Substitutions in a minibinder against a Trichonephila C2 domain-containing protein

The starting design is a 76-residue minibinder that lays its first and third helices across the strands of its target, a C2 domain-containing protein from Trichonephila. Every structure and outcome described here comes from computational prediction, not from measurement.

Target sequence, possibly one domain of the protein: MGRIFFVVYYENQEEKLHLFIKEVAFIQGRTGVTKIRNPFIRIYLLPQGKIFATTKVHFETLSPEYNEKFSEKILYHELEKTFLRFLLCDKMDDETYVSFGHVTVPLTEKNMRRNKMTWRDFERH

Starting design: QERRLSEEEVAALFAELIEAVKNVSTLSKEAKKREKARLRAEFASKGFGGESEKREFDEVFDALVDAYERERRRAQ

Structure prediction before any mutation:
Amino acid sequence: MGRIFFVVYYENQEEKLHLFIKEVAFIQGRTGVTKIRNPFIRIYLLPQGKIFATTKVHFETLSPEYNEKFSEKILYHELEKTFLRFLLCDKMDDETYVSFGHVTVPLTEKNMRRNKMTWRDFERH
Amino acid sequence: QERRLSEEEVAALFAELIEAVKNVSTLSKEAKKREKARLRAEFASKGFGGESEKREFDEVFDALVDAYERERRRAQ
Repeated sequence: MGRIFFVVYYENQEEKLHLFIKEVAFIQGRTGVTKIRNPFIRIYLLPQGKIFATTKVHFETLSPEYNEKFSEKILYHELEKTFLRFLLCDKMDDETYVSFGHVTVPLTEKNMRRNKMTWRDFERH
Repeated sequence: QERRLSEEEVAALFAELIEAVKNVSTLSKEAKKREKARLRAEFASKGFGGESEKREFDEVFDALVDAYERERRRAQ
């Protein structure tokens, strides 16, 4: 469905979770007449159900390069039971979008390394 | 496809799983495997049961067990 490339890490001094979204590659186009998409990523924290960040919309591409950084304060003891959920979204018009892919990532030490690009494939809903 | 869970519903399922794994993480290896399978089936019955969601469930469950085990070790 698409492959997200990102870096996530925790900064102990300021108690912040940092997320860098590099790009998404290999996005599957729409079915029907208009096949290209206007992709953006919505990022949630689970189980809180709160939005962590939303990227800018890239228009008319199946391989957007975001290069966007986000951070939020979170206590370490909360972090061990918190999960990042990425939603791959397609902007349909000024007011609407559809989510067409998802992936959820545990915030384990293995998955959180400063300066290490990680990737995950989106799954269709 | 019959129904896709809302993001609020997914968040609620994850909150439920976190609560359940707290007690499950204290169990023997065999009992943890049984509870993992039972919870996976329960989540599937609630709409979190596609192929991708079962893989996500397994990774999340294992991460939570490890988190609770680390927490207990720090408390000793």

At the center of the interface, binder Phe14 nestles among target Leu46, Pro47, Phe83 and Thr104, while binder Val60 and Leu64 also cover Phe83. Salt bridges surround this largely nonpolar patch. Binder Glu7 and Glu56 pair with target Arg85, binder Glu71 with target Lys81, and binder Arg70 and Arg74 with target Glu80.

1. The first candidate combines p.Ala15Arg in helix 1 with p.Glu53Tyr in helix 3. The original alanine only grazes target Pro47, as the glutamate does target His102. The pair outperforms the start in silico and becomes the working design. Arg15 lies against target Pro47 and hydrogen-bonds to the backbone of Pro47 and Gln48, and Tyr53 rests on target His102, although binder Ser52 and Arg55 lose hold of target Glu123. Either new side chain could account for the gain.

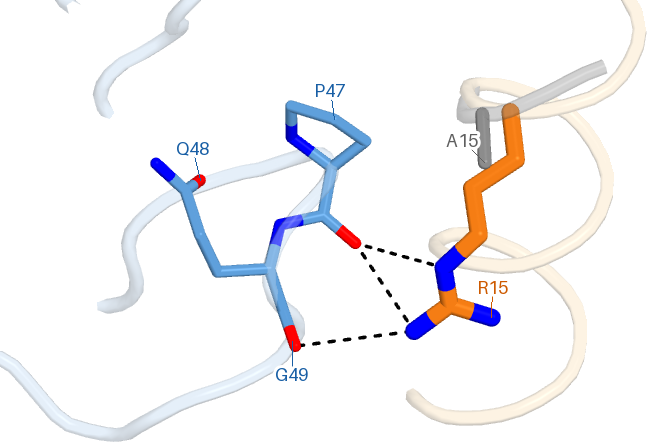
The p.Ala15Arg site, with the old side chain in gray, the new one in orange, and target Pro47, Gln48 and Gly49 in blue. In every panel, a dashed line is a polar contact in that particular model; only those that persist from model to model count as bonds in the text.

2. In helix 3, p.Glu71Tyr replaces the glutamate that forms a salt bridge with target Lys81. This candidate underperforms the working design by a wide margin in silico. It cannot be placed reliably on the target, so its contacts are unknown, but losing the charge that complements the lysine is a plausible cause.

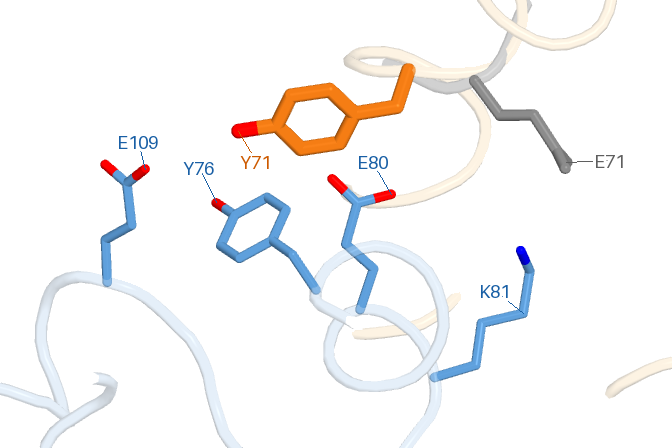
The p.Glu71Tyr variant laid onto the earlier design's pose, near target Glu80 and Lys81.

3. Next come p.Glu7Lys in helix 1 and p.Val60Glu in helix 3. Glu7 lies against target Tyr44, Arg85 and Leu87, pairing with the arginine, while Val60 touches target Phe83. In silico, the result greatly underperforms the working design. No dependable bound arrangement emerges. A lysine facing an arginine and a carboxylate against a nonpolar ring could each be costly, and their effects cannot be separated here.

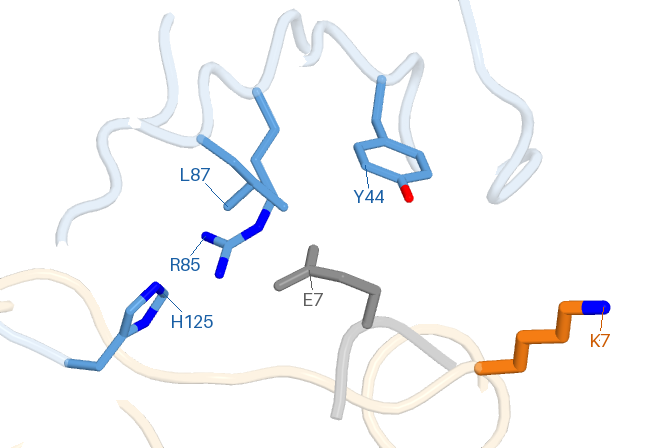
The p.Glu7Lys site overlaid on the earlier design's pose, with target Tyr44, Arg85 and Leu87.

4. With p.Glu7Asp, the acidic partner of target Arg85 becomes one carbon shorter. The candidate performs on a par with the working design in silico and is not adopted. Asp7 gives up target Arg85 and Leu87 but stays against Tyr44 and hydrogen-bonds to it, which may offset the missing salt bridge.

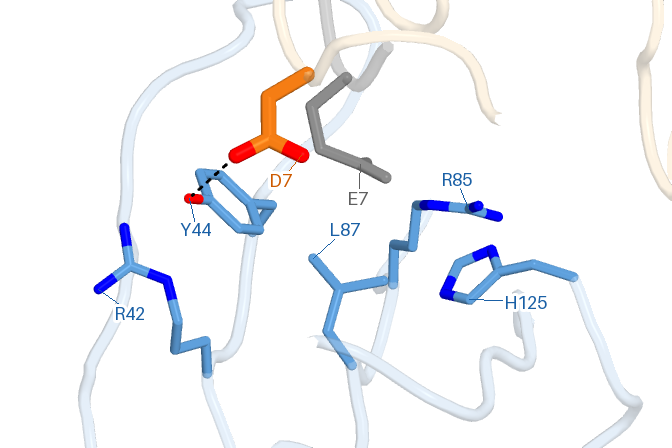
A close-up of p.Glu7Asp among target Arg42, Tyr44, Arg85 and Leu87.

5. This candidate carries p.Arg15Tyr and p.Arg70Lys. Arg15 hydrogen-bonds to the backbone of the target's Pro47–Gln48 loop, and Arg70, in helix 3, pairs with target Glu80. Together the substitutions underperform in silico, so both arginines stay. Tyr15 still touches the proline but makes no backbone hydrogen bonds, and Lys70 hardly reaches the glutamate. Arginine's long reach and hydrogen-bond donors may matter at either site.

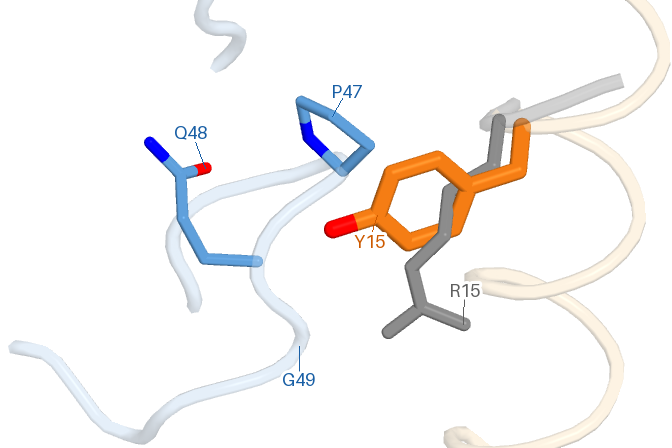
The p.Arg15Tyr site beside target Pro47, Gln48 and Gly49.

6. Two nonpolar side chains shrink with p.Ile18Val in helix 1 and p.Val60Ala in helix 3. Ile18 contacts target Pro47 and Lys81, and Val60 contacts target Phe83. The candidate outperforms the working design in silico, and both substitutions are carried forward. Val18 retains only the proline, Ala60 still meets the phenylalanine, and binder Arg70 loses its bridge to target Glu80. Less bulk may let the helices settle more comfortably, though the contacts do not explain the gain.

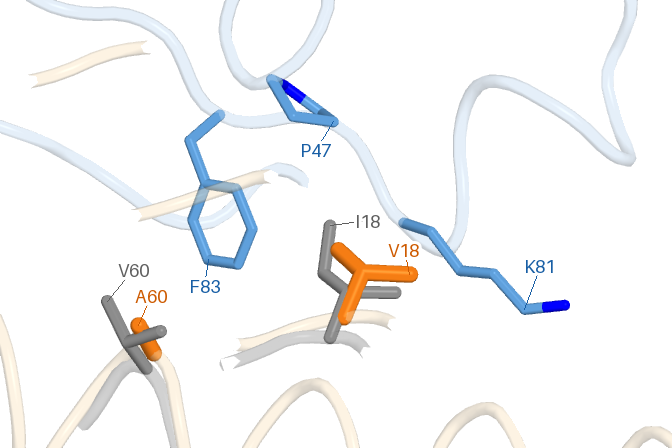
The p.Ile18Val and p.Val60Ala sites with target Pro47, Lys81 and Phe83.

7. Here p.Val10Ile in helix 1 accompanies p.Ser45Glu in helix 2. Val10 leans on target Arg85, whereas Ser45 has no lasting contact with the target. In silico performance is essentially unchanged, and neither is kept. Ile10 additionally reaches target Leu46, Glu45 remains unengaged, and binder Arg70 regains target Glu80. Position 10 seems to accept a little more bulk without clear benefit.

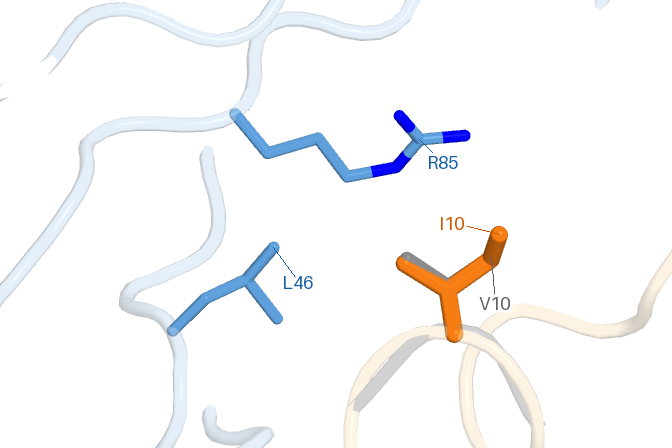
A view of p.Val10Ile with target Leu46 and Arg85.

8. The substitution p.Leu64Tyr alters a helix 3 leucine that sits against target Lys81 and Phe83. It underperforms in silico and is set aside. Tyr64 keeps both contacts and hydrogen-bonds to the lysine's backbone. Binder Ala63 shifts from target Pro106 to Phe83, and binder Arg70 again pairs with target Glu80. The larger ring may nudge the helix out of its preferred position, at a cost the added bonds do not repay.

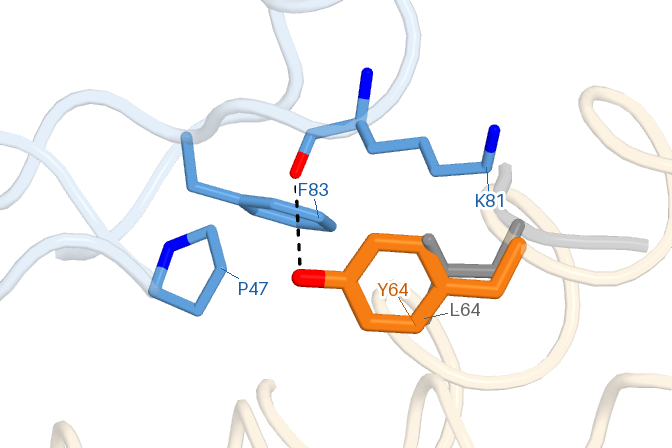
The p.Leu64Tyr site near target Pro47, Lys81 and Phe83.

9. Two glutamates change in p.Glu7Ser and p.Glu59Trp. Glu7 engages target Tyr44, Arg85 and Leu87, while Glu59, in helix 3, currently just rests on target Pro106. The combination underperforms severely in silico. Ser7 touches only target Tyr44, and Trp59 lies on target Arg120 instead of Pro106. Binder Glu56 loses its hydrogen bond to target His102, though binder Arg70 recovers its salt bridge. Serine lacks the charge and the hydrogen bond that Asp7 offers, which may hurt, but the bulky tryptophan could equally be responsible.

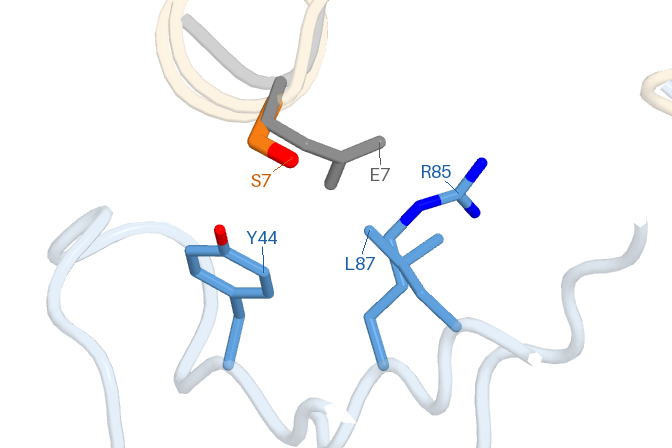
A close-up of p.Glu7Ser with target Tyr44, Arg85 and Leu87.

10. Toward the end of helix 3, p.Ala67Ser and p.Glu71Asp change an alanine touching target Glu80 and the glutamate paired with target Lys81. The candidate roughly ties with the working design in silico and does not replace it. Ser67 hydrogen-bonds to target Lys81 and the backbone of Glu80, and binder Arg70 regains its bridge. Asp71 preserves the lysine pairing but comes close to target Glu80, so repulsion between like charges may cancel the gains.

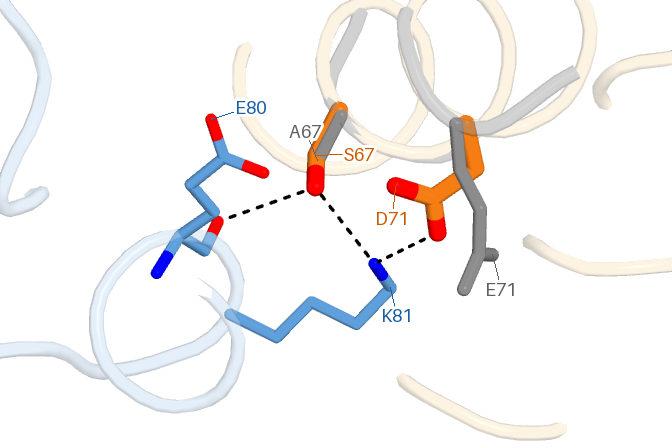
The p.Ala67Ser and p.Glu71Asp sites facing target Glu80 and Lys81.

11. With p.Tyr53Glu, the tyrosine resting on target His102 reverts to the starting residue. In silico this outperforms the working design and takes its place. Glu53 scarcely meets the histidine, while binder Arg70 pairs with target Glu80 once more. That bridge also returns in candidates that bring no gain, so it is a weak explanation. The result hints that Arg15 drives the improvement in candidate 1, although the surrounding sequence now differs.

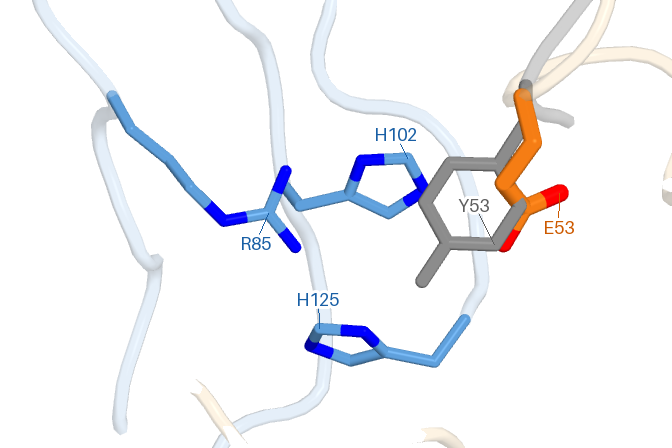
The p.Tyr53Glu site with target Arg85, His102 and His125.

12. Neighbors in helix 1 become aromatic through p.Val10Phe and p.Ala11Trp. Val10 contacts target Arg85, and Ala11 lightly brushes target Leu46, Pro47 and Gly49. The pair underperforms heavily in silico. Phe10 meets target Leu46 and Arg85, and Trp11 meets target Tyr44, Leu46 and Gly49. However, binder Glu7 comes off target Tyr44, binder Ser52 loses a hydrogen bond to target His102, and binder Glu56 no longer presses against target Thr104. The rings probably crowd the existing interface.

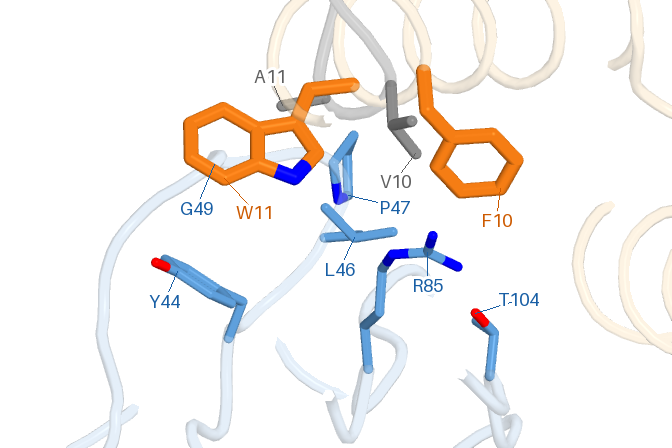
The p.Val10Phe and p.Ala11Trp sites among target Tyr44, Leu46, Gly49 and Arg85.

13. The substitution p.Phe14Leu replaces the helix 1 ring seated among target Leu46, Pro47, Phe83 and Thr104. The candidate underperforms the working design in silico. Leu14 reaches only target Leu46 and Phe83. Binder Val18 also leaves target Pro47, and binder Ser52 and Glu56 lose hydrogen bonds to target His102 and Thr104, respectively. Leucine apparently underfills the site and loosens its surroundings.

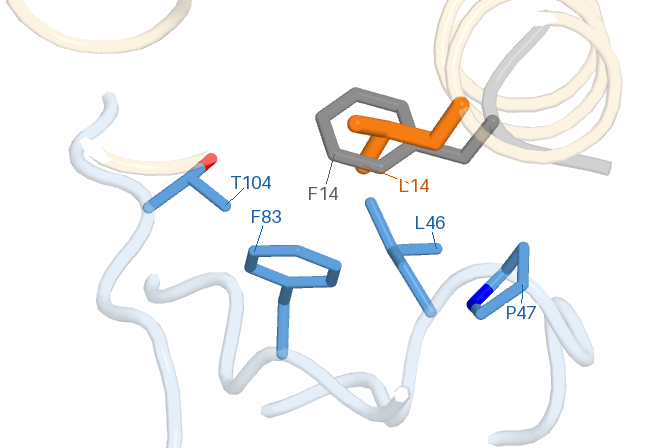
A view of p.Phe14Leu with target Leu46, Pro47, Phe83 and Thor104.

14. At the same position, p.Phe14Ile offers those target residues a beta-branched side chain in place of the ring. It underperforms drastically in silico, and Phe14 stays. The prediction yields no trustworthy placement. Like leucine, isoleucine lacks the ring's broad surface, and branching close to the backbone may make its fit poorer still.

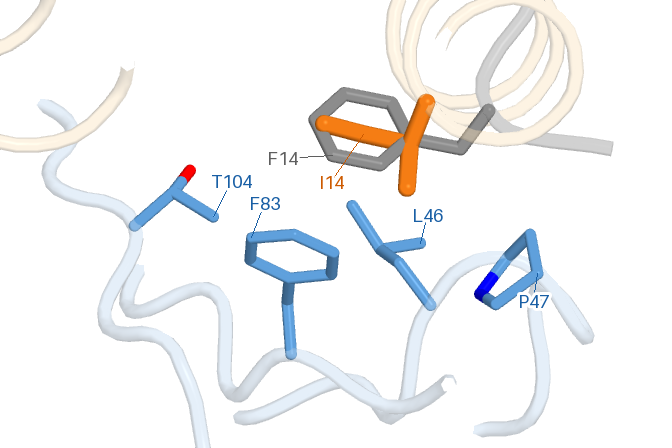
A view of p.Phe14Ile with target Leu46, Pro47, Phe83 and Thor104.

15. This candidate joins p.Glu2Lys, in the binder's opening loop, with p.Glu59Ile. Glu2 has no persistent target partner, while Glu59 now touches target Pro106 and pairs with target Arg120. The outcome in silico is about level, leaving the working design unchanged. Lys2 stays free, Ile59 keeps the proline contact without the salt bridge, and binder Arg4 approaches the like-charged target Arg85. Packing on the proline may matter more here than charge.

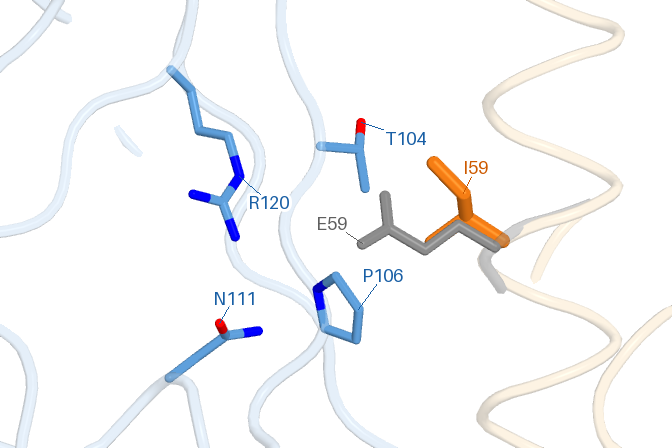
The p.Glu59Ile site near target Thr104, Pro106 and Arg120.

16. The substitutions p.Arg15Glu and p.Glu71Phe change the arginine bonded to the backbone of target Pro47 and the glutamate paired with target Lys81. In silico, the candidate underperforms by a large margin. Its position on the target is uncertain. Glutamate cannot donate arginine's hydrogen bond, and phenylalanine cannot form a salt bridge, so either may contribute. The result echoes candidate 2, which also places a ring at position 71.

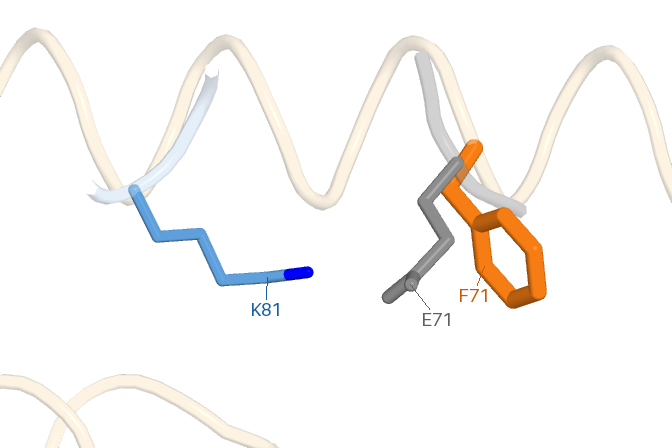
The p.Glu71Phe site overlaid on the earlier design's pose, beside target Lys81.

The best design overall is candidate 11, which differs from the start by p.Ala15Arg, p.Ile18Val and p.Val60Ala. It far outperforms the starting design in silico, and its interface is predicted with confidence.

Final design: QERRLSEEEVAALFRELVEAVKNVSTLSKEAKKREKARLRAEFASKGFGGESEKREFDEAFDALVDAYERERRRAQ

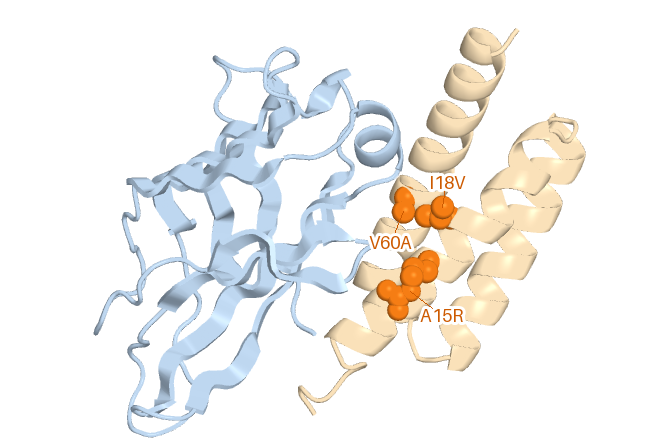
The whole final complex, with the target in pale blue, the binder in pale orange, and side chains that differ from the start as orange spheres.

For this target, the predictions favor a phenylalanine at binder position 14 to fill the patch around target Leu46 and Phe83. Around it they favor modest nonpolar side chains: leucine at 64, valine or isoleucine at 10, and valine at 18 with alanine at 60, a pair tested only together. At the rim, they favor arginine at 15 to reach the target's Pro47 backbone, an acid at 71 for target Lys81, and an acid at 7 near target Tyr44 and Arg85. Glutamate is preferred over tyrosine at 53. Binder Glu56 links target Arg85, His102 and Thor104 in the model, but its importance is untested.

The predictions argue against aromatic rings at binder positions 64 and 71, paired rings at 10 and 11, and leucine or isoleucine at 14. Less certainly, since these changes come in pairs, they disfavor removing the acid at 7 or the arginine at 15, placing a charge at 60, or putting tryptophan at 59. Overall, they favor close fit and complementary charge over simply adding contacts.